A binder for the polymerase beta nucleotidyltransferase domain-containing protein from the TACK group faced a chemically mixed site. Leucines and tyrosines lay among acidic and basic side chains, spread over helices, strands and loops. Covering such a surface meant burying nonpolar atoms while compensating polar groups for the water they lost.

The target sequence was: MSEERYRYYTMSEEERKKVLDRLREILAKHGVELAIVFGSFTYAEEFRDIDIAVYSKKMTFQDLLRLGVDLELELGLPVDVAPLDQLPPRFRLNVLLRGIVLLEKPGLYECLYMQTQDELMQAETSTKRQRLTDTLRV

The starting binder, a nanobody (VHH), was: QVQLVESGGGLVQAEGSLRLSCLVSGDTFSLTNMGWYRQAPGKQREFVARIVNPTTQIYADSVRGRFTISKDNSKKTLYLQMGSLQPEDTAVYYCRLDGVGFYWGQGTQVTVSS

Computed backbone of the complex, before any changes:
Amino acid sequence: MSEERYRYYTMSEEERKKVLDRLREILAKHGVELAIVFGSFTYAEEFRDIDIAVYSKKMTFQDLLRLGVDLELELGLPVDVAPLDQLPPRFRLNVLLRGIVLLEKPGLYECLYMQTQDELMQAETSTKRQRLTDTLRV
Amino acid sequence: QVQLVESGGGLVQAEGSLRLSCLVSGDTFSLTNMGWYRQAPGKQREFVARIVNPTTQIYADSVRGRFTISKDNSKKTLYLQMGSLQPEDTAVYYCRLDGVGFYWGQGTQVTVSS
Repeated sequence: MSEERYRYYTMSEEERKKVLDRLREILAKHGVELAIVFGSFTYAEEFRDIDIAVYSKKMTFQDLLRLGVDLELELGLPVDVAPLDQLPPRFRLNVLLRGIVLLEKPGLYECLYMQTQDELMQAETSTKRQRLTDTLRV
Repeated sequence: QVQLVESGGGLVQAEGSLRLSCLVSGDTFSLTNMGWYRQAPGKQREFVARIVNPTTQIYADSVRGRFTISKDNSKKTLYLQMGSLQPEDTAVYYCRLDGVGFYWGQGTQVTVSS
């Protein structure tokens, strides 16, 4: 398979700040209401791409895919855009807690955080019932 | 050239209180989004509290109601007021600046004795 799809990038902190500033500018022009950068770009010496979770009431999944292409063209770096509210809840919680918030419509971060906690509580309850059922099938 | 210096840790009795401070030196656009994390021996670093723009405060369930995060932009300082401390709160506490994700402090030890 192509080595270009697994290319690793190295950037200084100053260069990454400039990328974050550019991302913020572009995302705001597209009407993104919450954007969080996560993954290796935020903490690793090397990264393969820039992972961004976004939320927008007006953008469809197809709009997010097109946004990812537009961002990559503007930056010259691979960008993966994911719908924040459609991520698995435990993964979404990690993004909310550890990611770099680029922009936020007031109140939206907390709303999604509380929704994520509710989803995790429901998933935990279902898992406990499944484990009890599996135990009884011995 | 951003530096984060935590202080205020120490040994405290259960049910006691401590106030952690995190002084930020250098220029950064991320002062409005900051948080506290902690790492107990043999465990992964975990989220404690976060301030998100403009003044939204988010807490881990284990500390909600006992801990209060705040910041003073004029002093470039993030605070964590910890009350009703329990032995399970024993950890190295780190502050984090939300910008390019390389801005962690060195940590301050909090030890809660029974």

Structures and changes in binding alike came from a computational model that scored predicted interfaces, and none was measured. Each mutant was made from, and compared with, the best design up to that point, called the template. Residues were numbered sequentially along each chain, without an antibody numbering scheme, and all replacements were in the binder.

## Mutant 1: position 50

R50->I, in CDR2, gave a poorer predicted binder. Neither it nor the starting design had a reliable pose, so the cost of losing the arginine could not be traced to a contact.

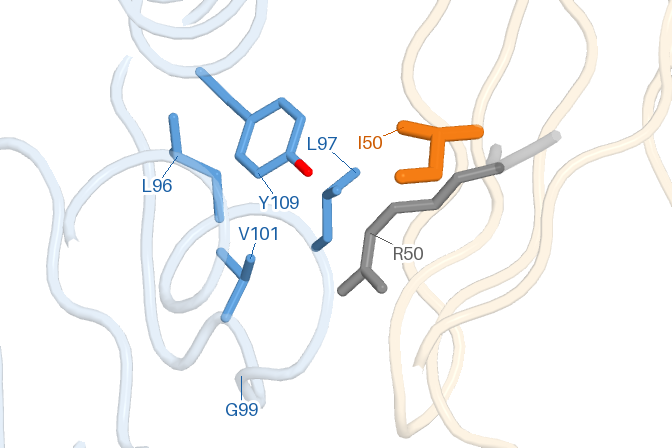
R50->I with target L96, L97, G99, V101 and Y109, the old side chain in gray, the new in orange and the target in blue. Each close-up shows one of several predicted models, with close polar atoms joined by dashes; only those that persist from model to model count as bonds in the text.

## Mutant 2: positions 27, 50 and 100

Combining D27->E in CDR1, R50->M in CDR2 and V100->D in CDR3 was inferior by the score. The binder's placement remained uncertain, leaving no structural explanation, and the starting design stayed the template.

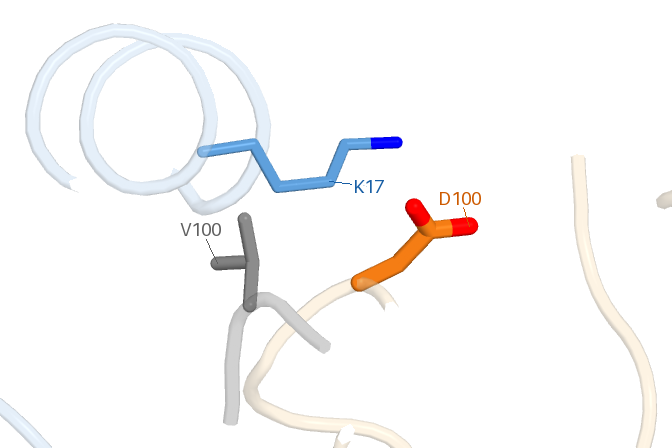
V100->D near target K17, with the old binder laid onto the new pose.

## Mutant 3: positions 29 and 59

F29->E in CDR1 and Y59->K in CDR2 left predicted binding about the same. Exchanging these aromatic residues for charged ones produced no dependable pose, and neither replacement was kept.

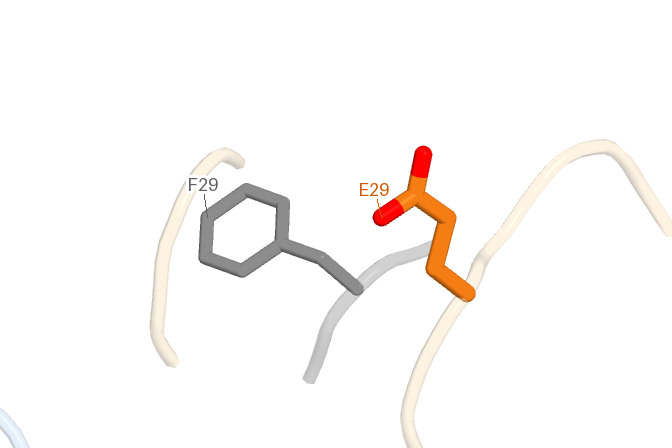
F29->E, with the old binder laid onto the new pose and no target residue close enough to draw.

## Mutant 4: positions 58, 99 and 102

With I58->V in CDR2 and G99->Y and F102->A in CDR3, the nanobody was predicted to bind better and became the template. A well-defined pose emerged, in which binder V58 rested against target Y109, E110 and Y113, and binder Y99 against target K17, L20 and I100. Binder A102 made no persistent contact. The new packing plausibly anchored both loops, but the contributions of the replacements could not be separated.

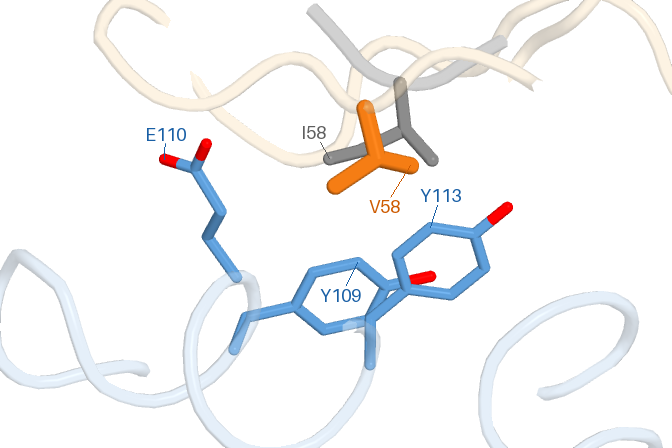
I58->V beside target Y109, E110 and Y113.

## Mutant 5: positions 29, 58 and 100

F29->H, V58->S and V100->K, one in each CDR, made a far poorer predicted binder with no reliable pose. In the template, F29 had made no lasting contact, whereas V58 had met the target helix bearing Y109 and Y113, and V100 had touched target E13 and R16. Serine may have offered the tyrosines too little nonpolar surface, or lysine may have been repelled by target R16.

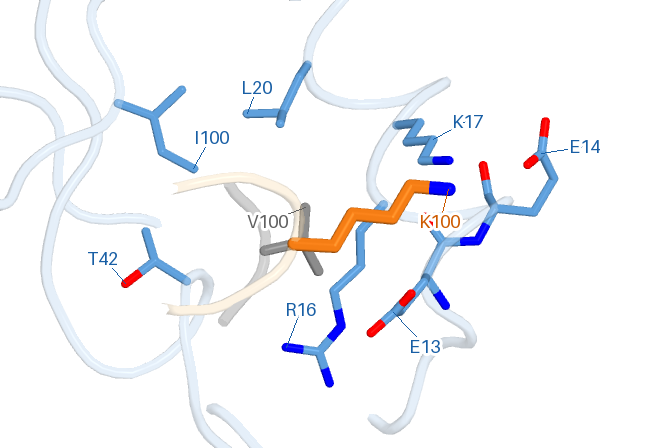
V100->K laid onto the template's pose, near target E13, R16 and K17.

## Mutant 6: positions 50, 53 and 58

The CDR2 replacements R50->F, N53->H and V58->H were far inferior by the score, and the pose became uncertain. Binder R50 had hydrogen-bonded to target Y109 and the backbone of target L96, L97 and G99, which a phenylalanine side chain could not do. The bond from binder N53 to target E104 and the packing of binder V58 were also at stake, so the cause may have been shared.

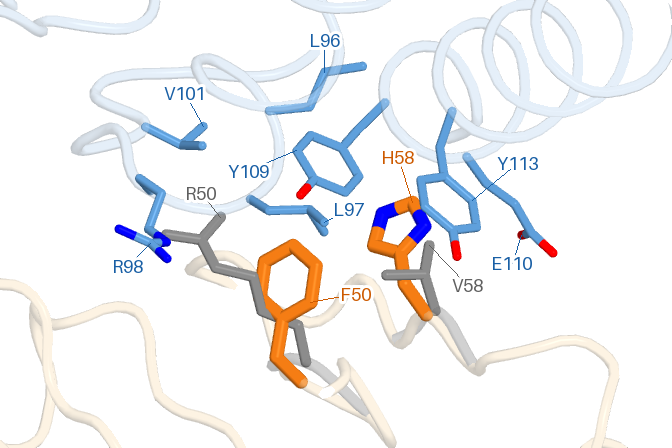
R50->F and V58->H laid onto the template's pose, near target L96, L97, Y109 and Y113.

## Mutant 7: position 33

The CDR1 mutant N33->I was predicted to bind worse. The asparagine had lain against target I100 and hydrogen-bonded to the backbone of target V101, whereas the mutant could not be placed with confidence. This target strand probably favored a polar partner over a branched hydrocarbon.

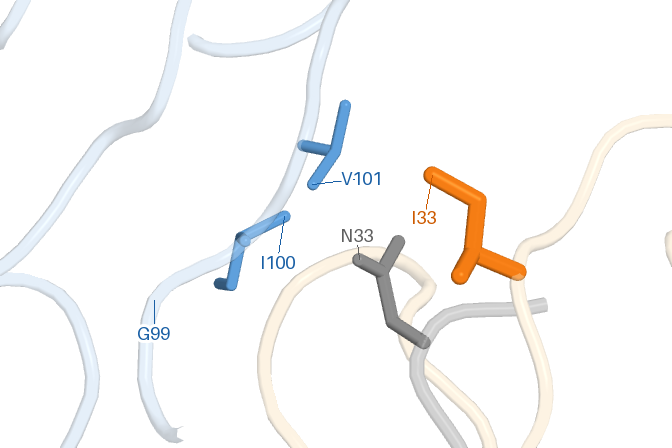
N33->I beside target G99, I100 and V101.

## Mutant 8: position 99

Y99->F, in CDR3, yielded a poorer predicted binder. The ring still met target K17 and L20 but exchanged target I100 for E13. No hydrogen bond had been assigned to the lost hydroxyl, so the contacts explained the decline only partly.

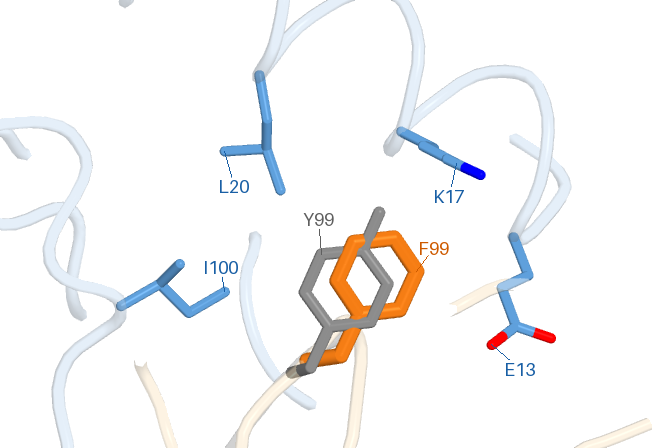
Y99->F among target E13, K17, L20 and I100.

## Mutant 9: position 100

V100->T, in CDR3, was superior by the score and was carried forward. Threonine preserved the valine's contacts with target E13 and R16 and added K17. Nearby, the backbone hydrogen bond with target T42 passed from binder G101 to A102, and binder Y99 lost contact with target L20. A side chain shaped like valine but bearing a hydroxyl probably suited this charged helix face better.

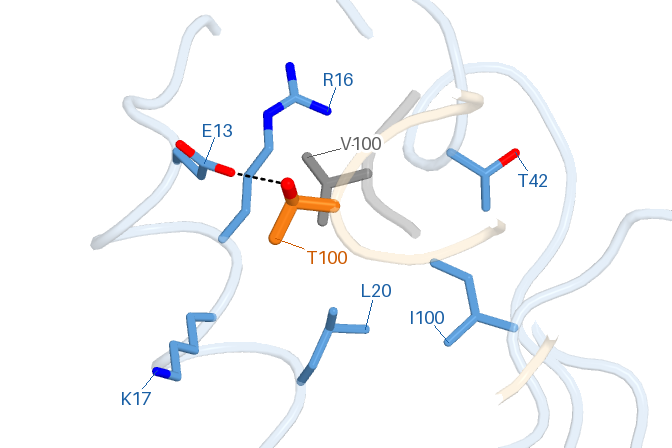
V100->T with target E13, R16, K17 and T42.

## Mutant 10: positions 28 and 32

T28->V and T32->D, both in CDR1, produced a better predicted binder, which became the template. Neither position held a steady contact with the target before or after, so the contacts did not explain the gain.

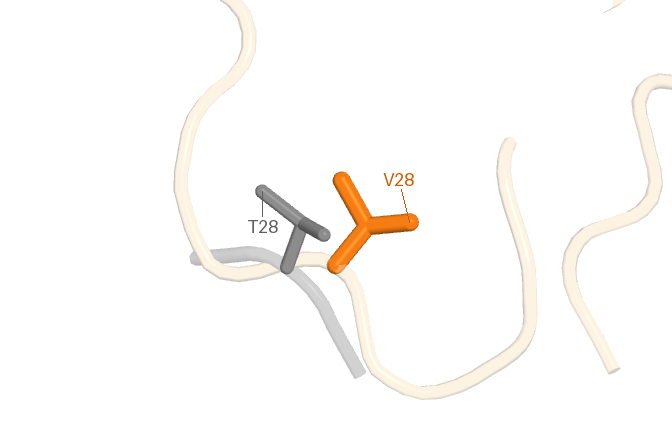
T28->V, with no target residue close enough to draw.

## Mutant 11: positions 33, 50 and 59

N33->Q in CDR1, with R50->I and Y59->W in CDR2, was predicted to bind far worse. Binder Q33 still bonded to the backbone of target V101, though it no longer touched I100, and the backbone of binder W59 kept the bond to target Y113. Binder I50 retained the packing against target L97 but none of the arginine's hydrogen bonds, the likeliest source of the loss, although it was not isolated here.

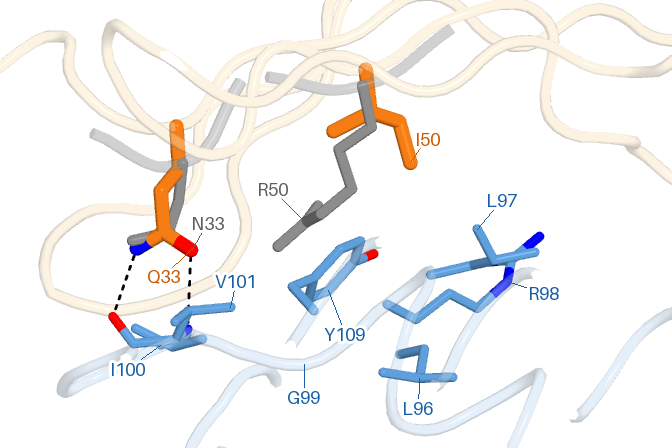
R50->I and N33->Q with target L96 through V101 and Y109.

## Mutant 12: position 57

Q57->R, in CDR2, was about equal by the score and was not adopted. Both side chains only grazed target E110, and the added positive charge formed no salt bridge.

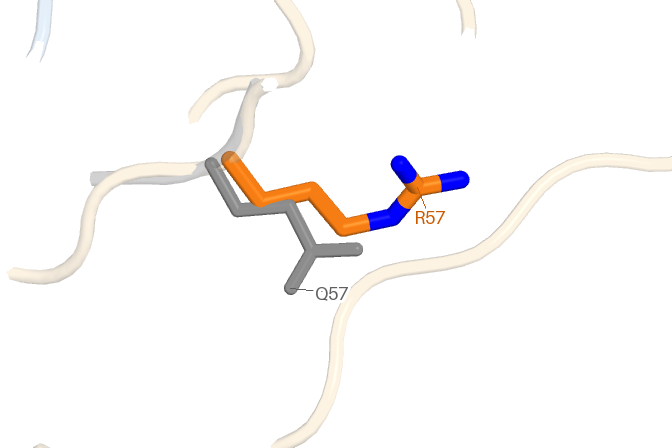
Q57->R, with no target residue near enough to be shown.

## Mutant 13: position 101

G101->R, in CDR3, was predicted to bind better and entered the template. Glycine had only brushed target T42 and I100. Arginine lay against target T42, hydrogen-bonded to the backbone of A44 and formed a salt bridge with E45, while binder T100 gained a hydrogen bond to target E13. These gains apparently outweighed the nearby like charge of target R16.

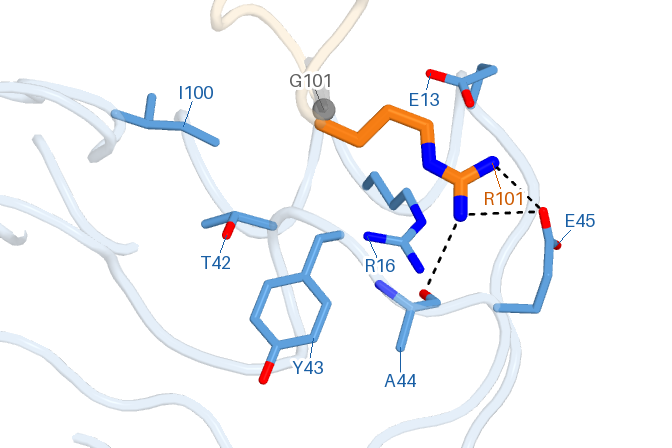
G101->R with target R16, T42, A44 and E45.

## Mutant 14: positions 58 and 100

Pairing V58->I in CDR2 with T100->R in CDR3 gave a far poorer predicted binder. Binder I58 kept target Y109 and Y113 but lost E110. Binder R100 gained a salt bridge with target E14 but gave up the hydrogen bond to E13 and the contact with R16. Binder R50 also lost its bond to target Y109, suggesting that added bulk at either position disturbed the wider fit.

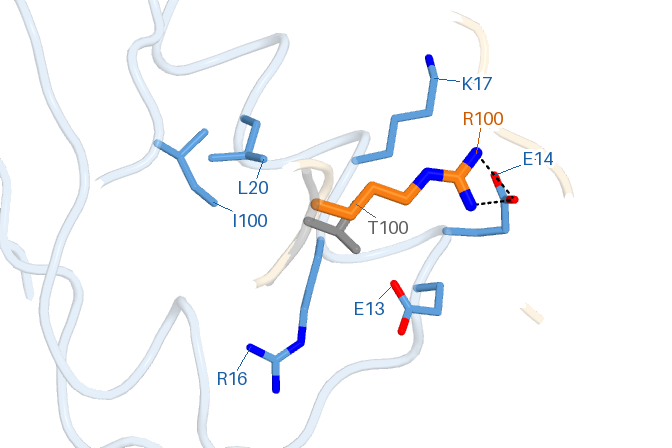
T100->R near target E13, E14, R16 and K17.

## Mutant 15: positions 33, 100 and 101

N33->S in CDR1, together with the CDR3 reversions T100->V and R101->G, proved far inferior by the score. The shorter serine no longer bonded to target V101, and the reverted residues only skimmed the surface, without the bonds to target E13, A44 and E45. The pose shifted, binder R50 lost its bond to target Y109, and binder D98 left target G99 and I100. Removing polar anchors from both loops probably loosened the whole interface.

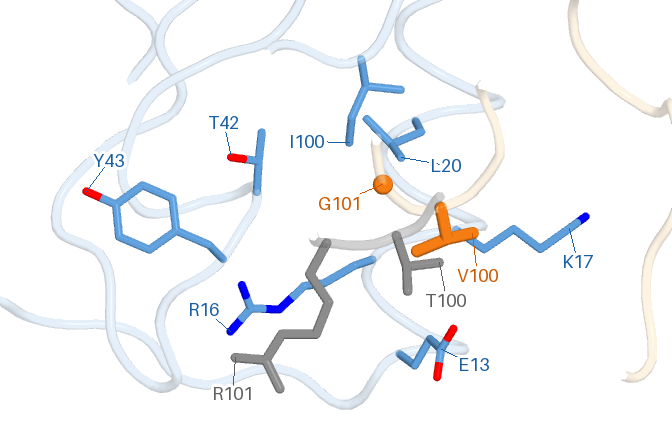
T100->V and R101->G with target E13, R16, K17 and T42.

## Mutant 16: positions 56, 58 and 96

With T56->H and V58->F in CDR2 and R96->Q in CDR3, the nanobody was predicted to bind far worse and had no dependable pose. Binder T56 had bonded to target E104 and, like binder V58, lain against target Y109, while binder R96 had bonded to the backbone of target R98 despite their like charges. The new rings may have crowded the helix, or glutamine may have fallen short of that backbone.

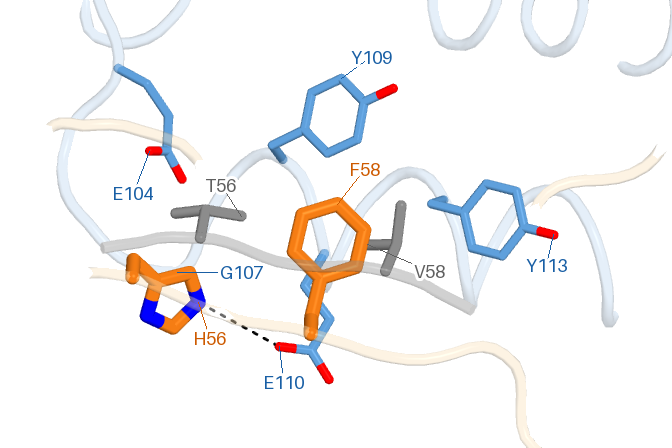
V58->F and T56->H with target E104, Y109, E110 and Y113.

## Mutant 17: position 57

Q57->R, repeated on the template that now carried R101, left predicted binding essentially unchanged. Contact with target E110 remained marginal, binder T56 lost its bond to target E104, and glutamine was retained.

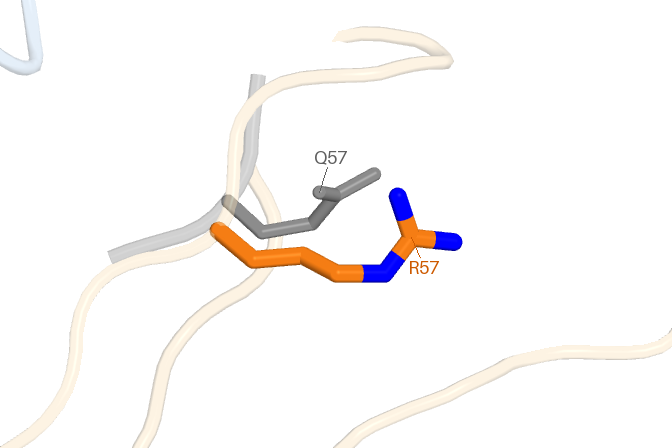
Q57->R, with no target residue close enough to appear.

## Mutant 18: position 50

R50->M, in CDR2, made a far poorer predicted binder. Methionine still touched target L97, but the hydrogen bonds to target Y109 and the backbone of L96, L97 and G99 disappeared. Binder N33, T56 and D98 also lost packing, though binder T100 gained some against target E13. This single replacement suggested that a long side chain was insufficient without the donors of the guanidinium group.

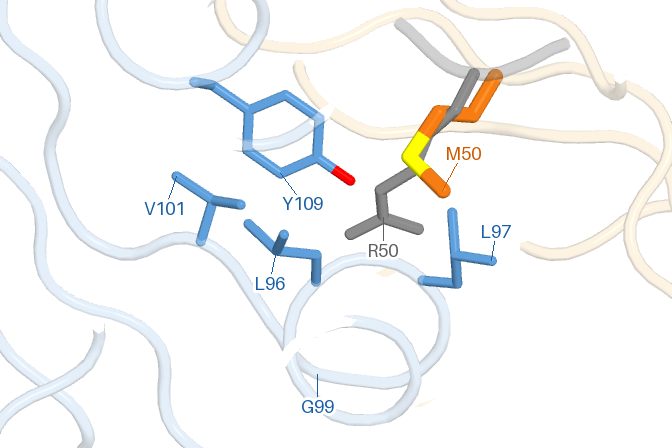
R50->M with target L96, L97, G99, V101 and Y109.

## The resulting interface

The best design overall was mutant 13, which carried T28->V, T32->D, I58->V, G99->Y, V100->T, G101->R and F102->A. It was predicted to bind far better than the start, through a confidently modelled interface.

Its sequence was: QVQLVESGGGLVQAEGSLRLSCLVSGDVFSLDNMGWYRQAPGKQREFVARIVNPTTQVYADSVRGRFTISKDNSKKTLYLQMGSLQPEDTAVYYCRLDYTRAYWGQGTQVTVSS

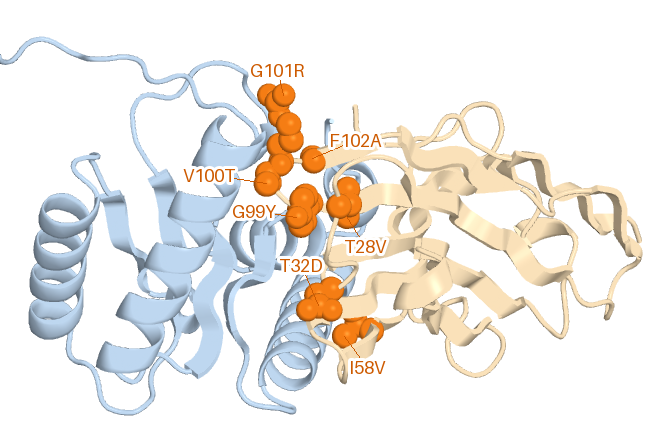
The final complex, with the target in pale blue, the binder in pale orange and side chains differing from the start as orange spheres.

The predictions favored a binder that hydrogen-bonded to the target backbone between L96 and V101. Arginine at binder position 50 and asparagine at 33 had the clearest support, joined in that role by binder Y37 and R96. Against target Y109 and Y113, the favored design placed the nonpolar F47, V52 and V58, with the small, polar T56 alongside. In CDR3, single replacements supported tyrosine over phenylalanine at 99, threonine at 100 facing the charged helix, and arginine at 101 reaching target E45.

Arginine at binder position 57 offered no predicted benefit. Every mutant that replaced binder V58 or put a charge at position 100 scored worse, although each carried other replacements too. The clearest thing to avoid, by these predictions, was a nonpolar side chain at binder position 33 or 50, where the target backbone appeared to need a hydrogen-bonding partner.